Designing a minibinder against FurA

The target is the transcriptional regulator FurA from Gordonia, possibly a single domain of it: MARDPRAAVILGFPHFLDFLQKLELIQKRRYGGVMSDRIELHRQLREAGLRVTAPRVAVLEILHAHPHSTADFVASGVREHLGGVSTQTVYDVLRTCADRGLLRRIEPAGSPVRYETRTADNHHHLICRRCGEIIDIDCVVGDSPCLVPDRDHGYRIDEAEVIFWGACPACRDVH

The starting design is a 79-residue minibinder: RLVTEAVRARFDPRRNRVEAFIYLVDPDTGDDLLVQIRLPMRPGQERRLMFPAPLNNALMIVDADVDGDTVEVRPRVLQ

Backbone model:
């Protein structure tokens, strides 16, 4: 009865789940159990040439605790902590911090932009096509991005983004 | 064993960026994977991207070639 080609796609679920579980363990070792030190966040801001401000610290703290969050989620969290900070201020902070390399933007097609503080390593993303949950995937091929130099013309290799799409276990059973 | 089932790609000359979607299927198990790529490219440029797929030691090799306002994207999967 479920002869949908996309249902057949989801049948790869056992391998996908095992892969996600292994990656989750790697992510937990990097992020789990350790909250980012505010002293370290202040240092990162100063090294990026930015004044330490309450909105900037709050944005970074929220994204450390909640990786892959949307701008709206971050803005709600900042306003909850600080009060009178406008949504536009938070968007400006996200843009500035991303421009200075403190944040990475994740731009899944047809889904809201997400942000993360993990910027210093080579990784990619898996996203659930139904709920939008994102998992980090380490790239074991080489340095980020995983590009092979252009054979001609002397062009420099710029940043590339690779996003994998699947269906997570929770969304597989949802009507 | 993943096989390429479909490829869609477009080139945005304003942003000098290719966006590609690659649909992979394992015909034996029915498993599949959709891959979205954003790759900086200029007209006339060729680039190669290599990265692991999140299934069984598979390695993706993706060749892209921009010609005018179009792009050809040729994925391969090494397993």
């Amino acid at each position: 009865m479920a002869r949908d080609p996309r249902a057949a796609v989801i049948l790869g679920f056992p391998h996908f789940l095992d892969f996600l579980q292994k990656l989750e363990l790697i992510q937990k070792r990097r992020y789990g159990g350790v909250m980012s030190d505010r002293i370290e966040l202040h240092r990162q801001l100063r090294e990026a040439g930015l004044r330490v401000t309450a909105p900037r610290v709050a944005v970074l703290e929220i994204l450390h605790a909640h990786p892959h969050s949307t701008a709206d989620f971050v803005a709600s969290g900042v306003r909850e902590h600080l009060g009178g900070v406008s949504t536009q201020t938070v968007y400006d902070v996200l843009r500035t911090c991303a421009d200075r390399g403190l944040l990475r933007r994740i731009e899944p097609a047809g889904s809201p932009v997400r942000y993360e503080t993990r910027t210093a390593d080579n990784h990619h993303h898996l996203i659930c096509r139904r709920c939008g949950e994102i998992i980090d995937i380490d790239c074991v091929v080489g340095d980020s991005p995983c590009l092979v130099p252009d054979r001609d013309h002397g062009y420099r290799i710029d940043e590339a983004e690779v996003i994998f799409w699947g269906a997570c276990p929770a969304c597989r059973d949802v009507h | 064993r993943l096989v390429t089932e479909a490829v869609r790609a477009r080139f945005d000359p304003r942003r000098n960026r290719v966006e590609a979607f690659i649909y992979l299927v394992d015909p034996d198990t029915g498993d599949d994977l959709l891959v979205q790529i954003r790759l900086p490219m200029r007209p006339g440029q060729e680039r190669r991207l290599m990265f692991p797929a999140p299934l069984n030691n598979a390695l993706m090799i993706v060749d892209a070639d921009v010609d005018g306002d179009t792009v050809e994207v040729r994925p391969r999967v090494l397993q």

The site centres on a target strand running from about E161 to G166. The binder's third strand pairs with it through backbone hydrogen bonds and also reaches the target loop at E107 to A109. Its fourth strand lies along target residues C146 to V148. All structures and binding outcomes here come from prediction, and none has been measured in the lab.

Each variant changes the binder and is compared with the baseline, the best design so far. When several changes arrive together, their individual effects remain uncertain.

We begin with R to Q at position 38, F to M at 51 and P to M at 54. Computed binding falls sharply. In the baseline, binder R38 forms a salt bridge with target E161, while F51 and P54 both lie against target F164. The variant has no reliable pose, but removing a charge and replacing rings with flexible chains could weaken both regions.

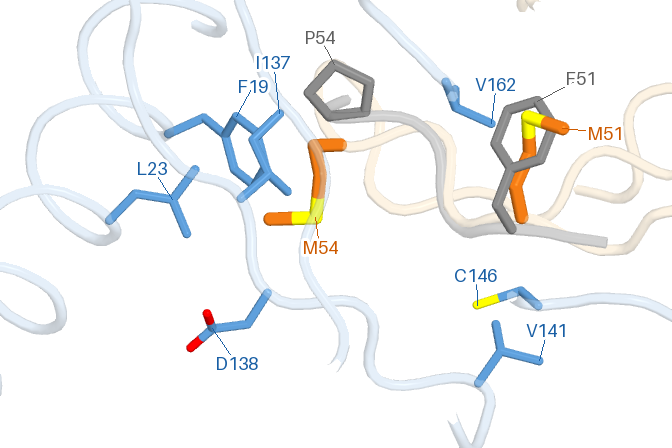
P to M at 54 and F to M at 51 near target F19, I137 and V162, with old side chains gray, new ones orange and target residues blue. Only one of the repeated predictions is pictured each time, with dashes for its possible hydrogen bonds; some don't hold up in repeat predictions, and the text doesn't count them.

Next come Q to E at position 45, R to Q at 47 and R to P at 48. This variant finishes far behind in the prediction, with no dependable placement. Binder R47 had rested on target I157, and R48 had shared a backbone hydrogen bond with target V148. Proline lacks an amide hydrogen and fits strands poorly, so it may disrupt that pairing.

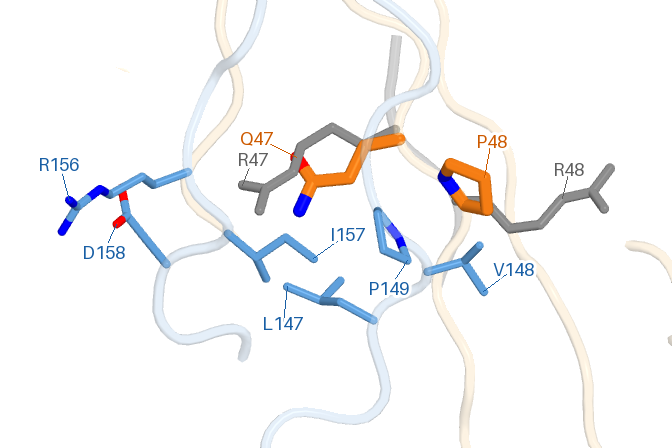
R to Q at 47 and R to P at 48, near target V148 and I157.

With P to H at position 40, E to D at 46 and R to Y at 47, computed binding drops steeply. Binder P40 had nestled against target E159 and A160, whereas E46 only grazed the target. Bulky rings at 40 and 47 may fit badly, though the new pose is too uncertain to tell.

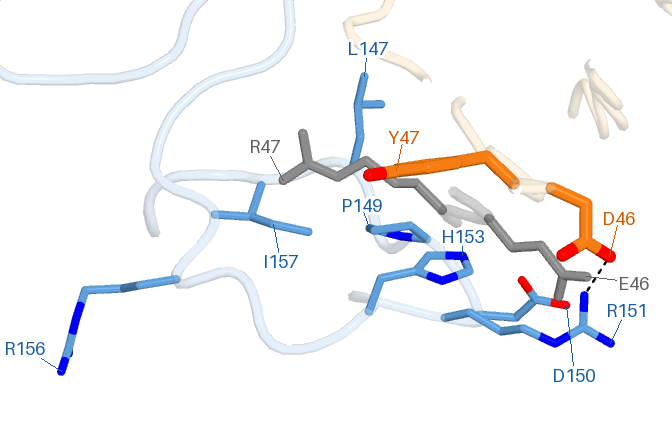
R to Y at 47 and E to D at 46, near target D150, R151 and I157.

Another variant combines L to I at position 34, R to M at 38, F to Y at 51 and L to S at 55. It comes out far behind in the prediction and finds no clear pose. Binder L34 had lain against target W165, while L55 had no stable contact. Methionine gives up the salt bridge at 38, and tyrosine brings a hydroxyl to the nonpolar target residues V162 and F164. Either could be costly.

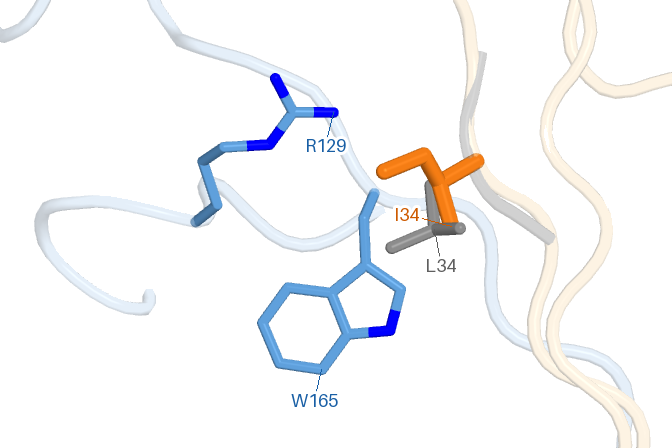
L to I at 34, beside target R129 and W165.

Now take R to S at position 17, Q to L at 36, P to N at 40 and L to M at 49. Computed binding goes down a long way, leaving the pose unresolved. Binder Q36 had hydrogen-bonded to target W165 and to the backbone of E107 and A109. Leucine's side chain cannot make such bonds, a plausible reason for the loss.

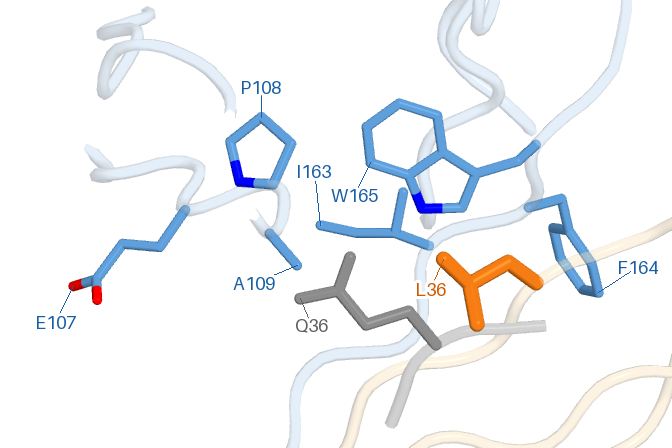
Q to L at 36, among target E107, A109 and W165.

The next changes are A to I at position 20, L to T at 39, M to T at 50 and A to V at 53. The variant comes out ahead in the prediction and becomes the baseline. The pose shifts: binder position 39 moves from target L147 to A160, and R38 switches its salt bridge from target E161 to E107. Binder positions 48 and 50 lose their backbone bonds to the target, I20 makes no lasting contact, and V53 only brushes target F164. The contacts do not readily explain the gain. Isoleucine and threonine favor strands, so they may support the binder's sheet.

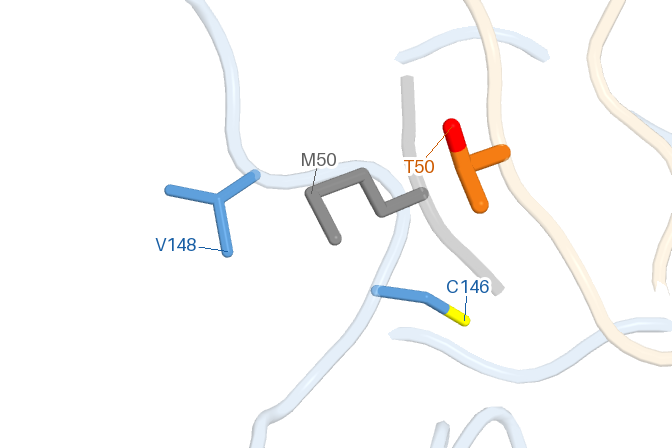
M to T at 50, near target C146 and V148.

On this baseline we try L to Y at position 34, Q to S at 36, R to Y at 38 and L to Y at 55. Computed binding is much lower, and no convincing pose emerges. Serine is probably too short to span binder Q36's hydrogen bonds, and tyrosine cannot replace R38's salt bridge to target E107.

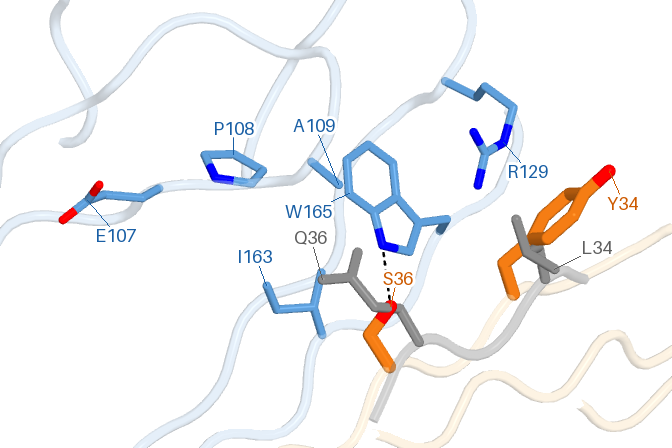
Q to S at 36 and L to Y at 34, near target A109, I163 and W165.

Changing E to D at position 19, R to E at 42 and R to K at 47 puts the design far behind in the prediction, without a settled pose. These binder residues had touched the target lightly or not at all, so their contacts offer little explanation. Added negative charge might be unwelcome near this acidic part of the target.

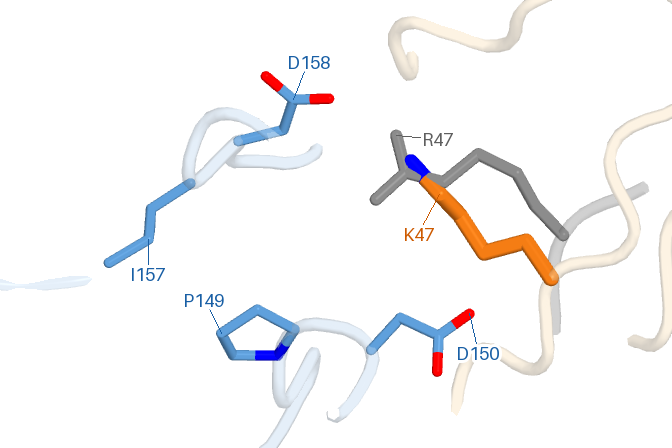
R to K at 47, near target D150, I157 and D158.

The following variant carries I to V at position 37, R to Y at 47 and F to W at 51. Computed binding declines heavily, and the placement is uncertain. Binder I37 and R47 had been marginal contacts, but F51 had sat against target V162 and F164. Tryptophan may be too large for that space.

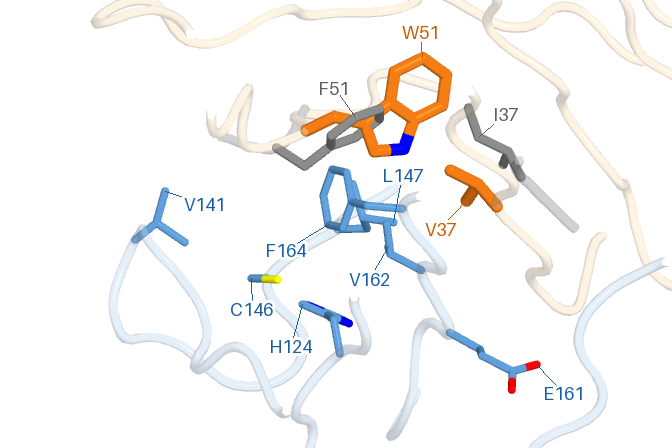
F to W at 51 and I to V at 37, near target V162 and F164.

With R to K at position 8, A to P at 9 and Y to K at 23, computed binding goes up, and this variant becomes the baseline. None of these positions holds a contact with the target before or after. Elsewhere, binder F51 gains contact with target H124, while R38 packs less against target E107 but keeps the salt bridge. The benefit is presumably indirect, perhaps through the binder's own shape.

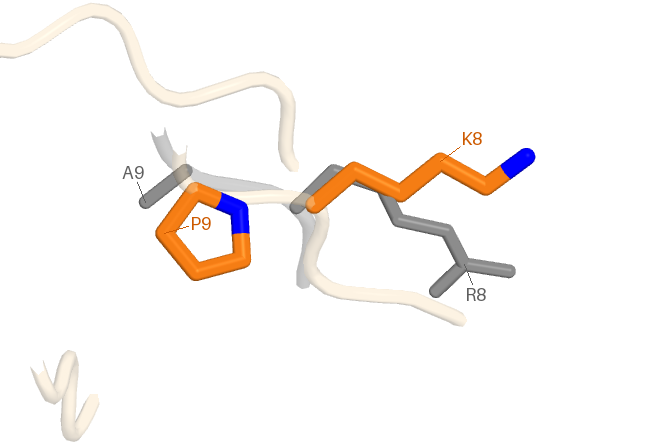
R to K at 8 and A to P at 9, with no target residue close enough to show.

Next are F to L at position 21, R to M at 38 and L to I at 49. The variant comes out behind in the prediction. Binder L21 loses the contact F21 had with target A109, while I49 stays on target A160. Binder M38 keeps the backbone bond to target E161 and lies against E107, E161 and I163, but loses the salt bridge and hydrogen bond to E107. Binder R15 and R17 now pair with that glutamate, perhaps compensating in part, and F51 leaves target H124.

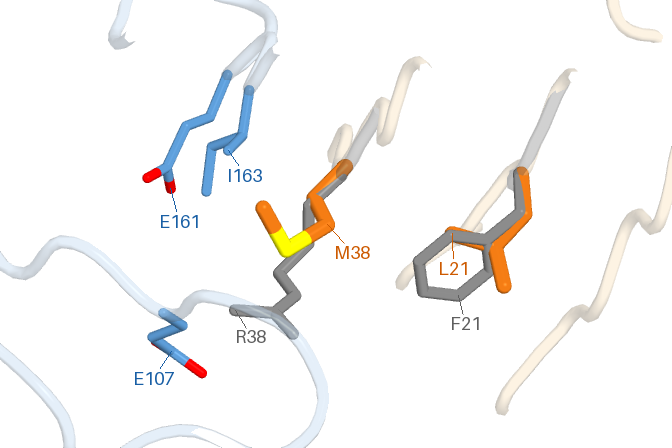
R to M at 38 and F to L at 21, with target E107, E161 and I163.

Consider Q to I at position 36, V to N at 53, P to F at 54 and L to F at 55. Computed binding drops far below the baseline, with no trustworthy pose. Isoleucine removes the side-chain hydrogen bonding at 36. Binder V53 and P54 had both covered target F164, and a polar residue followed by a bulky one may spoil that fit.

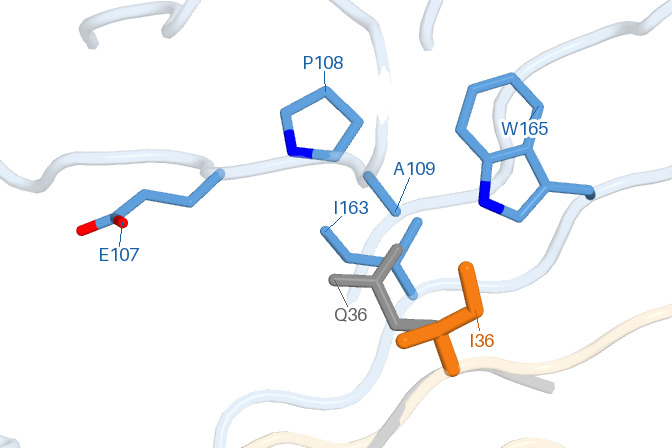
Q to I at 36, near target E107, A109 and W165.

A variant with R to K at position 38, F to V at 51 and V to R at 53 lands far behind in the prediction. Its pose is undetermined. Lysine keeps the charge but may not reproduce arginine's bonds to target E107. Valine would fill less of the space by target H124, V162 and F164, and arginine at 53 brings charge to a nonpolar contact.

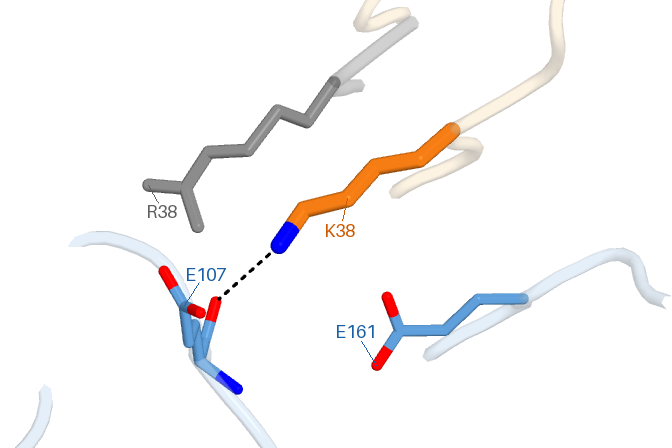
R to K at 38, beside target E107 and E161.

We then make T to I at position 39, L to I at 49, T to S at 50 and F to Y at 51. Computed binding goes down sharply, and no firm pose results. Binder T39 and L49 had both rested on target A160, where altered branching might fit poorly. The hydroxyl at 51 is again a suspect.

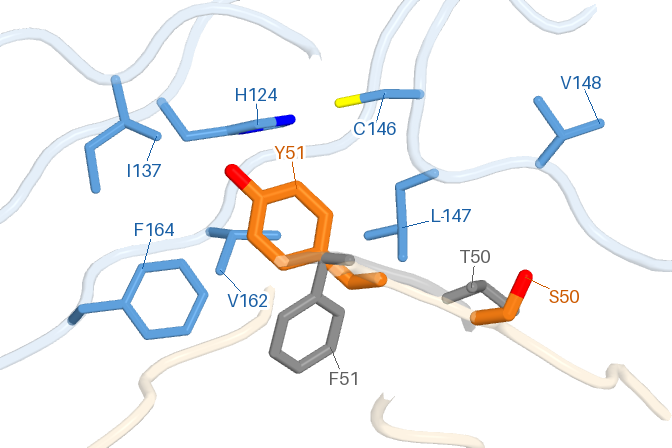
F to Y at 51 and T to S at 50, near target H124, C146 and F164.

Together, D to A at position 32, L to Y at 33, L to Y at 34 and Q to L at 36 leave the design far behind in the prediction, with no secure placement. Alanine cannot keep binder D32's salt bridge to target R129, and leucine cannot keep Q36's side-chain bonds. The tyrosines may also crowd target F164 and W165.

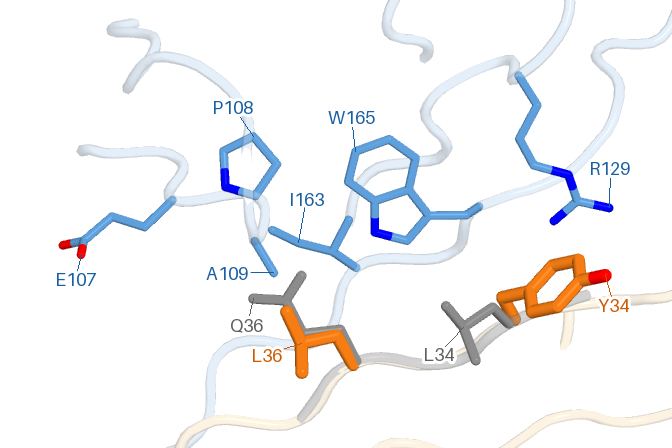
Q to L at 36 and L to Y at 34, near target A109, R129 and W165.

For D to L at position 32, I to H at 37, P to Y at 52 and L to V at 59, computed binding is far lower and the pose unclear. The charge facing target R129 is again removed. Binder P52 had lain on target C139 and L59 on target V141, so tyrosine may be too large and valine too short.

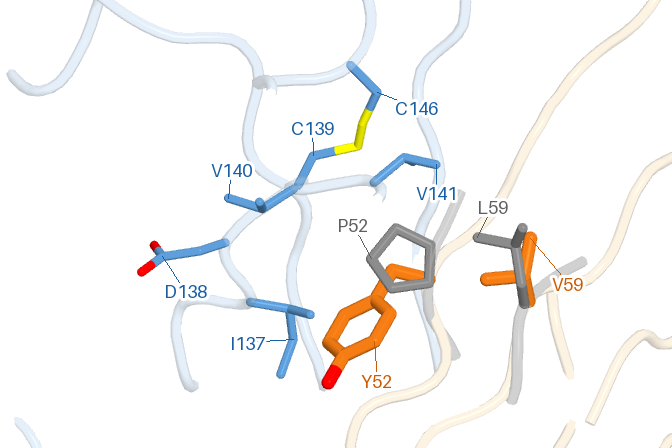
P to Y at 52 and L to V at 59, near target C139 and V141.

Now come Q to Y at position 36, L to Q at 49 and F to L at 51. The prediction places this variant far behind, with no reliable pose. Tyrosine can hydrogen-bond, but probably not with binder Q36's geometry. Glutamine makes the contact with target A160 polar, and leucine removes the ring lying against target F164.

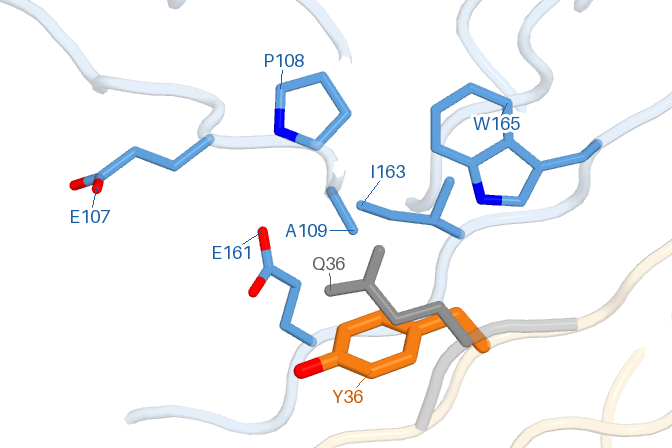
Q to Y at 36, near target E107, I163 and W165.

Another set is L to F at position 33, I to L at 37, P to A at 40 and R to L at 47. Computed binding falls a long way. Binder F33 stays on target F164, L37 settles against target V162, and L47 against target L147 and I157. Binder R38 adds a salt bridge to target E161, but D32 loses its bridge to target R129 and L59 leaves target V141. Those losses may outweigh the new packing, though the contacts hardly explain so large a drop.

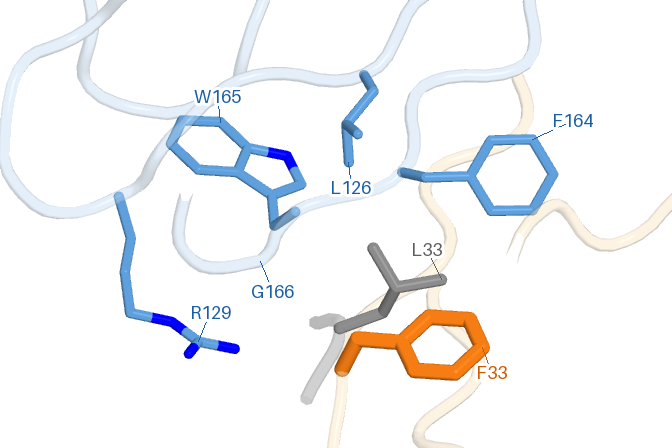
L to F at 33, near target R129, F164 and W165.

The best design carries I20, T39, T50 and V53, together with K8, P9 and K23. It comes out far ahead of the start in the prediction, with a confidently modelled interface: RLVTEAVKPRFDPRRNRVEIFIKLVDPDTGDDLLVQIRTPMRPGQERRLTFPVPLNNALMIVDADVDGDTVEVRPRVLQ

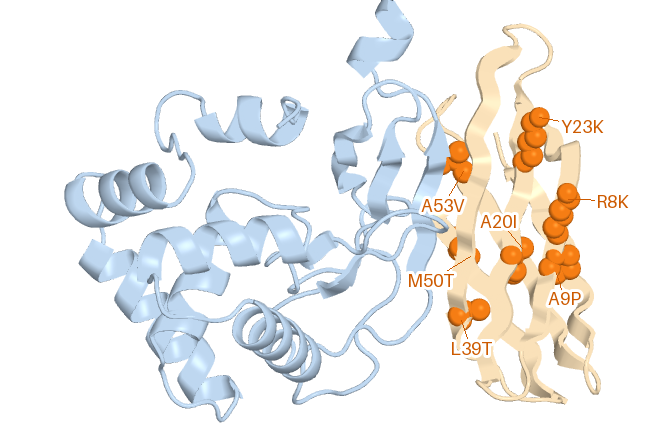
The final complex, with the target pale blue, the binder pale orange and side chains that differ from the start as orange spheres.

The predictions favor a binder strand that pairs with target E161, I163 and W165 through the backbone of binder positions 38, 36 and 34. They favor glutamine at 36 to link the target's E107 loop with W165, arginine at 38 for target E107, and aspartate at 32 for target R129. Around target F164 they favor nonpolar side chains of matched size: binder L33, V35, F51, V53 and P54. Binder F21, L34, P52 and L59 extend the packing, with T39 and L49 on target A160.

Since no change was tried alone, these preferences are inferences. They argue against removing the polar anchors, putting proline into the fourth strand, or resizing or adding polarity to the ring at 51. Extra hydrophobic contact does not guarantee better computed binding, and positions away from the interface can also improve it.